# Shaping a minibinder against the chaperone TorD

A lone tryptophan marks the helical site considered here on TorD, a molecular chaperone from Gordonibacter. Around it lie a phenylalanine, aliphatic side chains, and both acidic and basic residues. A script made swaps in a 63-residue minibinder, each time working on the best design so far, the current lead. All structures and binding effects described here are model predictions, not experimental findings.

Target: METTIDETAAESAMEARAAGLVYETLAEALLNVPDERILSDVARVADVLGAEGLDRFEASADLEQRYFDRFFVPSSPYFVPLSESCLRGSAVVDGGRRYGPTAGPDIDHVEQCYRSWSFELSSLTGYPLAVKTLRADSLASELAFAALLAQAESEARSEDEAKRCRTWRGRFVNRHLARWADQAAEAVAETDDDFFARLCALVAAWVSFDQRGLAARTDSANA

Starting binder: MKPMTKEEYEQILKDMKKAKKLSRSQILYYKIIALFYGRSDSPENLRIAKEILDVLEKKLKKQ

Backbone model:
């Protein structure tokens, strides 16, 4: 059989496993104070993806303080509310970014998706403050859900279930992650070109890559 | 993520060797898989990761 055209469920499972690893690594990086393991994992993923500037960071008290200022200290000049509702409706005005509200149809739909897959935010682990303050539409939450879908595809026991998982990931990426990942990266980079700006740029690049791969396979299968 | 079984690893190598040409997406996915298993303390997983990368490099030189 032609290996390129007649690729098997096993090959699709391998691609899904790789995608799950990337989504999981990126979610973990947002759910924890960066330590040497997380920094190493992110740098290695960045190297594979061709993203620059992620191999120069070391775990430090300064990096830990920046993590807090970025995501947990609203009065910080580095603060960005890293959630879909806030960023998807945001705009740059008069030397700053104005964020959207914390509620709306986007987070409602995200919550529906999570219920369909029995995905509980309480099942996520990480730094206690990060986990305690998670929203359903937090970047880390949406990345973790995409990881769940990719992992489920890789472990599917039938072609039909694998296709269901892949379809769900494609829809979720199109409807949610891909709609705001670029804006999240822009918002973080506007205040400083730090580790978190580079991390969010990596997230945006990966989400775009996965979106394109999923669209190409859907076009081939369904047109 | 579950550890790769020897059977899964052997299938990956078989698929890579059978493919006439790897797409950019396939290249990325194989590199990620090798990275994941190269993180292991297991000498066998390290050998698997190195072999995947070696086959990939040889394949890419011919493409």
């Amino acid at each position: 059989m032609e290996t390129t055209i007649d690729e098997t469920a096993a090959e699709s499972a391998m691609e899904a496993r790789a995608a799950g690893l990337v989504y999981e690594t990126l979610a973990e990086a947002l759910l924890n104070v960066p330590d040497e393991r997380i920094l190493s994992d992110v740098a290695r993923v960045a190297d594979v993806l061709g993203a620059e500037g992620l191999d120069r960071f070391e775990a430090s008290a300064d990096l830990e303080q920046r993590y807090f200022d970025r995501f947990f200290v609203p009065s910080s000049p580095y603060f960005v509310p890293l959630s879909e509702s806030c960023l998807r409706g945001s705009a740059v005005v008069d030397g700053g970014r104005r964020y959207g509200p914390t509620a709306g149809p986007d987070i409602d739909h995200v919550e529906q998706c999570y219920r369909s897959w029995s995905f509980e935010l309480s099942s996520l682990t990480g730094y206690p403050l990060a986990v305690k303050t998670l929203r359903a539409d937090s970047l880390a939450s949406e990345l973790a859900f995409a990881a769940l879908l990719a992992q489920a595809e890789s472990e599917a026991r039938s072609e039909d279930e694998a296709k269901r998982c892949r379809t769900w990931r494609g829809r979720f990426v199109n409807r949610h992650l891909a709609r705001w990942a670029d804006q999240a990266a822009e918002a973080v980079a506007e205040t400083d070109d730090d580790f978190f700006a580079r991390l969010c740029a990596l997230v945006a690049a990966w989400v775009s890559f996965d979106q394109r791969g999923l669209a190409a396979r859907t076009d081939s299968a369904n047109a | 993520m579950k550890p790769m079984t020897k059977e899964e690893y052997e299938q990956i190598l078989k698929d890579m060797k059978k493919a006439k040409k790897l797409s950019r997406s396939q290249i990325l996915y194989y590199k990620i898989i090798a990275l994941f298993y190269g993180r292991s303390d297991s000498p066998e997983n390290l050998r698997i990761a190195k072999e995947i990368l070696d086959v990939l490099e040889k394949k890419l030189k011919k493409q």

The starting binder could not be placed on the target with confidence.

## 1. K20M

With K20M, predicted binding was essentially unchanged. Replacing this loop lysine removed a charge, but Met20 found no lasting contact with the target. The starting design remained the current lead.

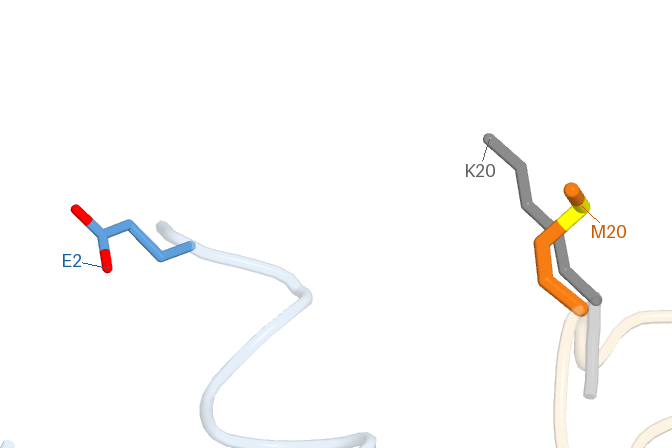
K20M near target Glu2, with the old side chain gray, the new one orange and target residues blue, as in all close-ups. The close-ups each come from a single predicted structure, whose polar contacts are dashed; the text follows the consensus of the predictions, so the two can differ.

## 2. F36I/R39L

F36I/R39L scored below the starting design and was dropped. The swaps took an aromatic ring and a positive charge from the binder's second helix. Neither design had a reliable pose, so no particular contact can be blamed.

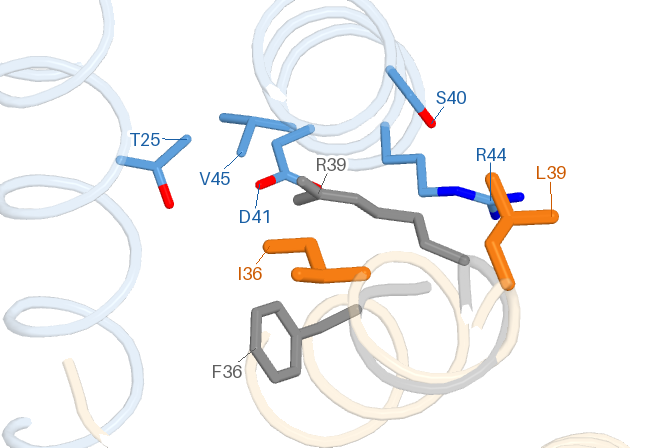
F36I/R39L beside target Thr25, Asp41, Arg44 and Val45, with the old binder superposed on the new pose.

## 3. M4I

M4I made no appreciable difference to predicted binding and was not kept. A branched side chain in the binder's N-terminal loop left its placement as uncertain as before.

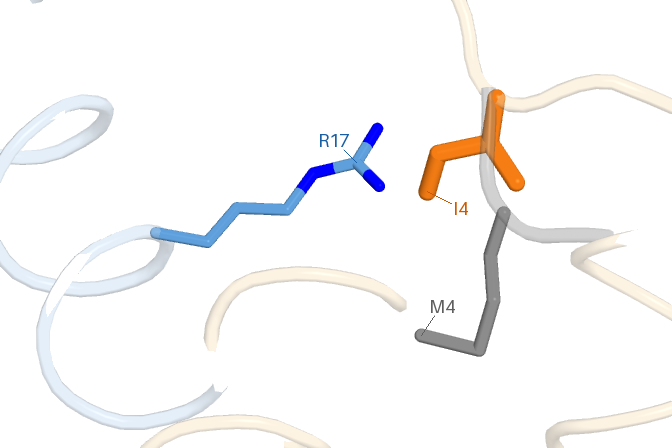
M4I near target Arg17.

## 4. Q26K

Predicted binding was far stronger with Q26K, which became the current lead. The binder now had a defined pose, with Lys26 of its second helix lying against target Glu7 and forming a salt bridge to it. Target Glu11 and Glu15 lie nearby, so a positive charge facing this acidic stretch plausibly anchored the helix in a way neutral glutamine could not.

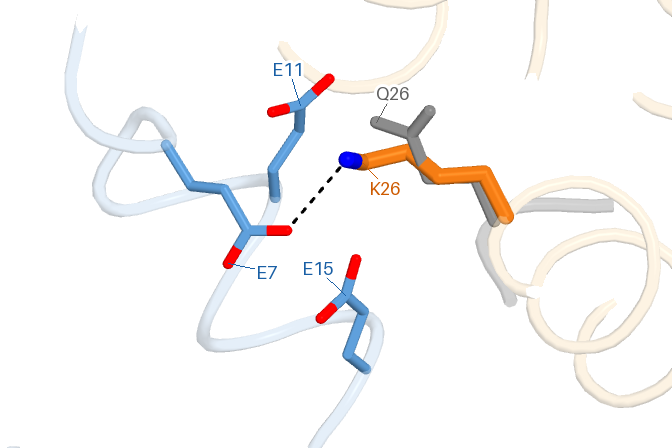
Q26K with target Glu7, Glu11 and Glu15.

## 5. M1Q/S23V/F36E

M1Q/S23V/F36E scored far below the current lead and was discarded. The pose became uncertain again. Binder Met1 had rested on target Leu21, and binder Phe36 on Leu21 and Val45, while the binder's loop residue Ser23 had no persistent contact. Putting polar groups on that hydrophobic surface, especially a carboxylate, was the likely cost, though the swaps were not separated.

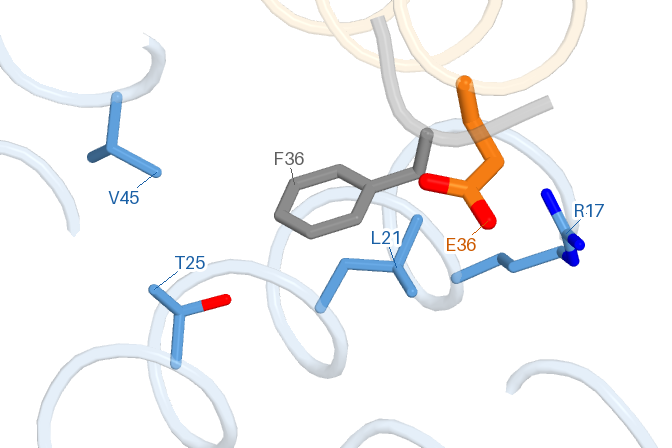
F36E among target Arg17, Leu21, Thr25 and Val45.

## 6. K2I/I12F/Y29M

K2I/I12F/Y29M gave much weaker predicted binding and was set aside. Binder Ile2 kept the backbone hydrogen bond to target Arg17 but lost the lysine's contact with Glu155. Binder Phe12 met target Met14, as isoleucine had. Binder Tyr29 had spanned target Met14, Glu15 and Phe209, whereas methionine reached only Glu15 and Ala18.

The binder's Met1 and Met4 gained some packing, but its Lys26 salt bridge and the packing of its Gln11 and Tyr30 were lost. Removing the broad ring at position 29 may have loosened the neighboring contacts, although any of the swaps could have contributed.

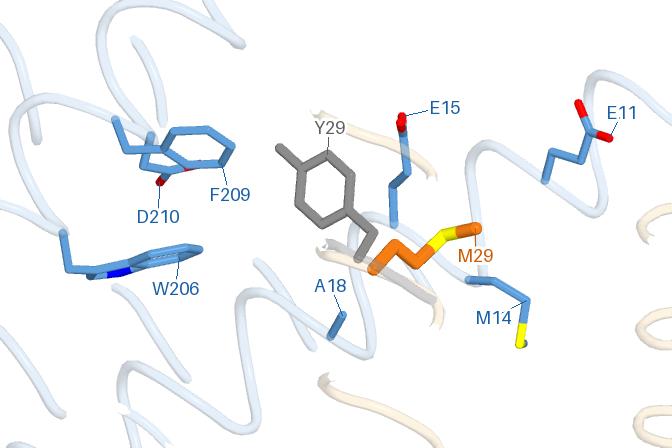
Y29M with target Met14, Glu15, Ala18, Trp206 and Phe209.

## 7. M4Q/E8H/R39Y

The variant M4Q/E8H/R39Y fell far below the current lead and was not retained. No dependable pose survived. Binder Met4 had only grazed target Arg17, but binder Glu8 had formed a salt bridge with that arginine, and binder Arg39 another with target Asp41. Histidine and tyrosine could replace neither charge pair, which probably accounts for much of the loss.

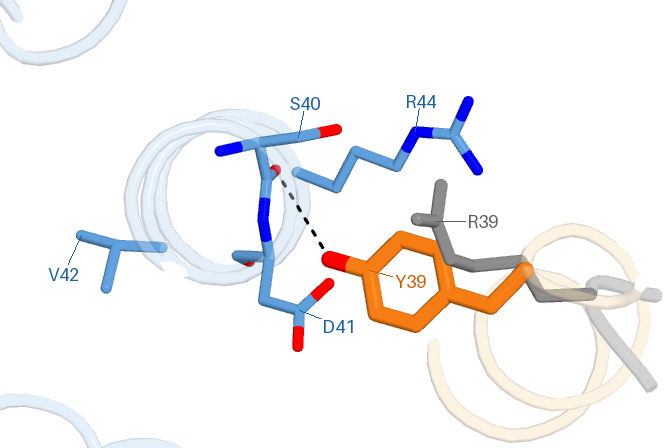
R39Y beside target Ser40, Asp41, Val42 and Arg44.

## 8. K2E/Y37F

Predicted binding weakened with K2E/Y37F, so the current lead stood. Binder Glu2 retained the backbone hydrogen bond to target Arg17 but no longer touched Glu155, as might be expected of two acids. Binder Tyr37 had hydrogen-bonded to Arg17 and packed against it; without the hydroxyl, Phe37 held no stable contact. Binder Met1 gained packing, while binder Gln11 left target Ala10 and binder Asp15 lost its hydrogen bond to target Thr8. Either swap could have been responsible.

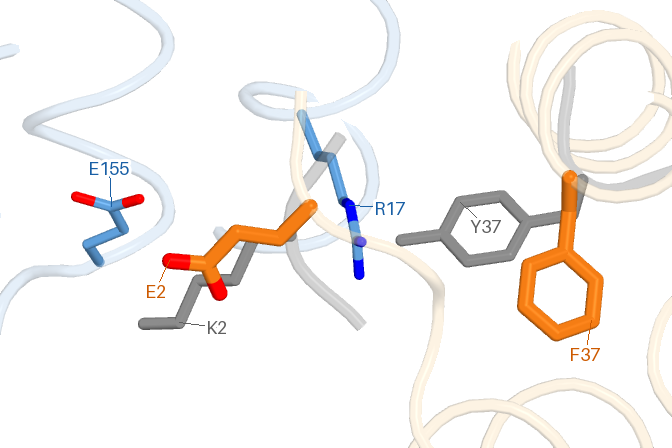
K2E/Y37F with target Arg17 and Glu155.

## 9. Y29F

Y29F scored below the current lead and was not adopted. Binder Phe29 kept the tyrosine's contacts with target Met14, Glu15 and Phe209 and added Ala18 and Trp206, while binder Phe36 reached target Thr25. However, the bond from binder Asp15 to target Thr8 disappeared, as did the salt bridge from binder Lys26 to target Glu7. One reading is that the ring, lacking its hydroxyl, settled further into the hydrophobic surface and drew those polar pairs apart.

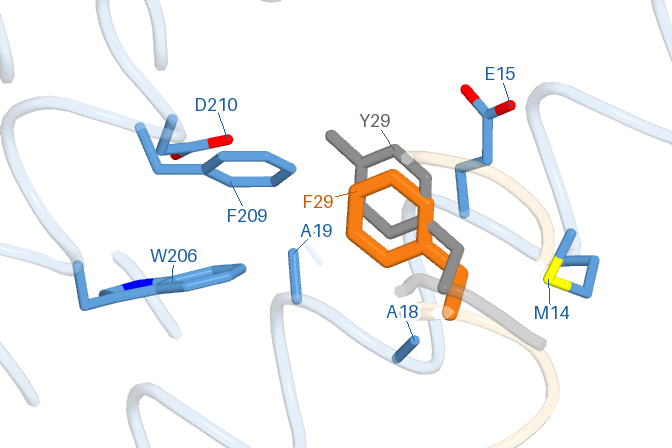
Y29F with target Met14, Glu15, Ala18, Trp206 and Phe209.

## 10. S25A/R39K

S25A/R39K strengthened predicted binding and became the current lead. Binder Ala25 sat against target Phe209 as serine had, offering a nonpolar, helix-favoring side chain. Binder Lys39 preserved the salt bridge to target Asp41 without the arginine's close approach to the like-charged Arg44. The binder's Met1 also picked up target Gly20 and Gln151, and its Met4 packed against Arg17. Both swaps make chemical sense, but their shares of the gain are unknown.

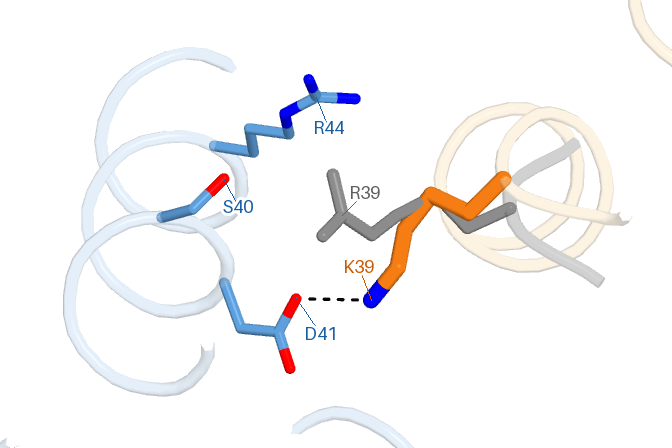
R39K with target Ser40, Asp41 and Arg44.

## 11. M4L/I33Y/F36E

Far weaker predicted binding followed M4L/I33Y/F36E, and the variant was abandoned. The binder lost its defined placement. Its Met4 had lain against target Arg17, its Ile33 against Met14, Arg17 and Ala18, and its Phe36 against Leu21 and Val45. Tyrosine may have been too bulky at position 33. F36E had also appeared in variant 5, which makes a charge here suspect, though it was never tested alone.

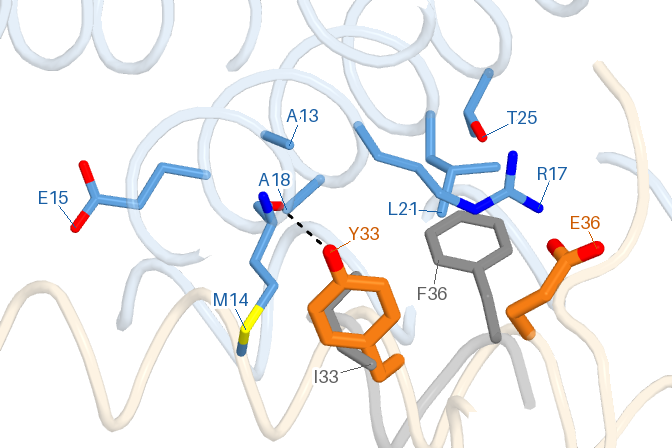
I33Y/F36E with target Met14, Arg17, Ala18, Leu21 and Thr25.

## 12. L13I/I33L/E51D

L13I/I33L/E51D scored above the current lead and replaced it. Binder Leu33 met the same target residues as isoleucine, Met14, Arg17 and Ala18, while binder positions 13 and 51 had no consistent target contact before or after. Binder Lys2 gained a salt bridge to target Glu155 and binder Lys26 packed against Glu11, although binder Met1 left Gly20 and Gln151. Leucine may have seated the helix better, but that remains an inference from a combined change.

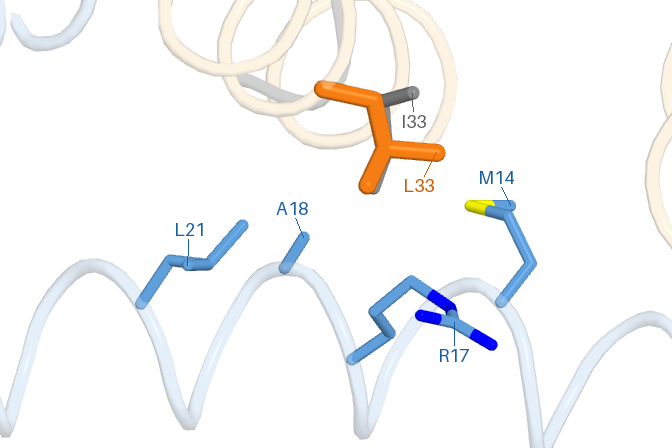
I33L with target Met14, Arg17, Ala18 and Leu21.

## 13. N45Q/R47K

Predicted binding was stronger with N45Q/R47K, and both swaps were carried forward. They lie in the binder's third helix, which neither position linked to the target before or after. The contacts do not explain the gain; glutamine's greater helix propensity relative to asparagine is one possibility.

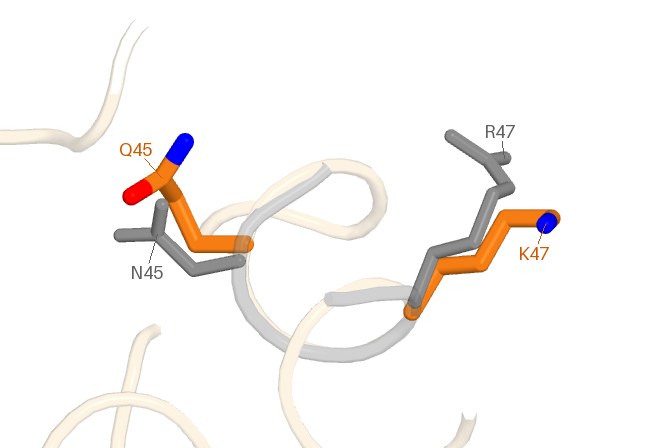
N45Q/R47K, with no target residue near enough to be drawn.

## 14. L35Y

L35Y scored above the current lead and took its place. Binder Leu35 had packed against target Arg44 and Val45. Tyrosine gave up Val45 but kept Arg44, and both packed against and hydrogen-bonded to Asp41. Along the same helix, binder Leu28 gained contact with target Val48, Ile32 with Val45, and Phe36 with Asp41. A ring with a polar tip seems well suited to this charged rim of the hydrophobic surface.

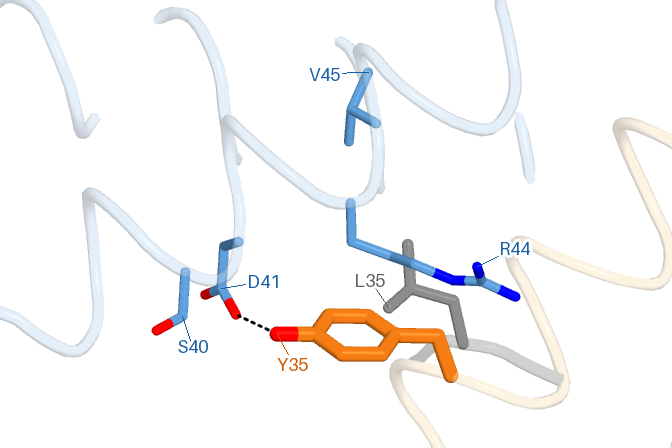
L35Y with target Ser40, Asp41, Arg44 and Val45.

## 15. I32S

With I32S, predicted binding was far weaker, and the current lead was kept. Binder Ile32 had nestled among target Ala18, Val22, Val45 and Val48; with serine, the binder could no longer be placed reliably. A small polar side chain presumably left this hydrophobic hollow unfilled, and here a single swap was enough to undo the pose.

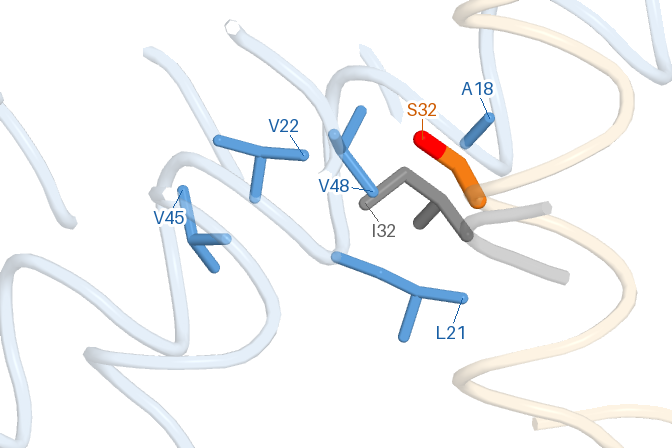
I32S among target Ala18, Leu21, Val22, Val45 and Val48.

## 16. M1R/A25I

M1R/A25I scored below the current lead and was not taken up. Binder Arg1 still lay on target Leu21 and added a salt bridge to Glu24, but it also came close to the like-charged Arg37. Binder Ile25 touched target Phe209, just as alanine had. Repulsion at position 1 or crowding at position 25 may have outweighed the new charge pair.

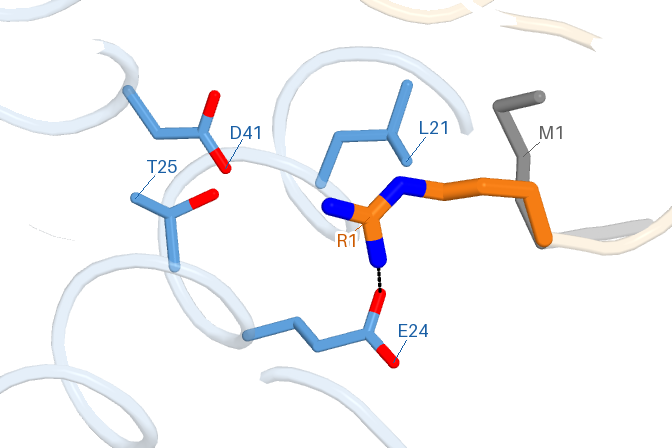
M1R with target Leu21, Glu24, Thr25 and Asp41.

## The best design

Variant 14 was the best overall, carrying L13I/S25A/Q26K/I33L/L35Y/R39K/N45Q/R47K/E51D. It had a confidently modelled interface and far stronger predicted binding than the start.

Final binder: MKPMTKEEYEQIIKDMKKAKKLSRAKILYYKILAYFYGKSDSPEQLKIAKDILDVLEKKLKKQ

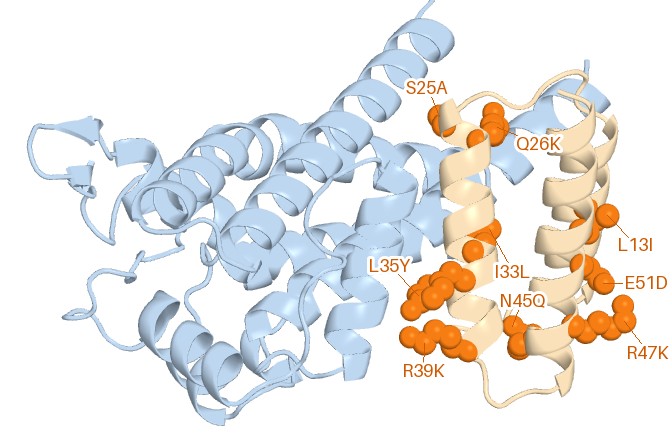
The final complex, with the target pale blue, the binder pale orange and side chains differing from the start as orange spheres.

## What this target wants

The predictions favor a binder whose second helix lays a hydrophobic face across the site. Binder Ile32 fills the hollow formed by target Ala18, Val22, Val45 and Val48. Around it, binder Leu28 covers target Val48, Leu49 and Phe209, binder Leu33 meets Met14 and Ala18, and binder Phe36 covers Leu21 and Val45. Binder position 29 did best as tyrosine, and position 25 as a small alanine against target Phe209.

At the edges, the predictions favor complementary charges. Binder Lys26 faces the acidic stretch, finally pairing with target Glu11 and Glu15, while binder Lys39 and Tyr35 engage target Asp41. Target Arg17 is held by the binder's Glu8, Tyr37 and Lys2 backbone, and the Lys2 side chain pairs with target Glu155.

The predictions argue most directly against a small polar residue at binder position 32 and removing the hydroxyl from Tyr29. Combined swaps also counsel against an acid at 36 or 2, a bulky ring at 33, and losing the polar partners of target Arg17 and Asp41. Extra packing or a new salt bridge did not ensure stronger predicted binding when other polar contacts were lost or like charges were brought together.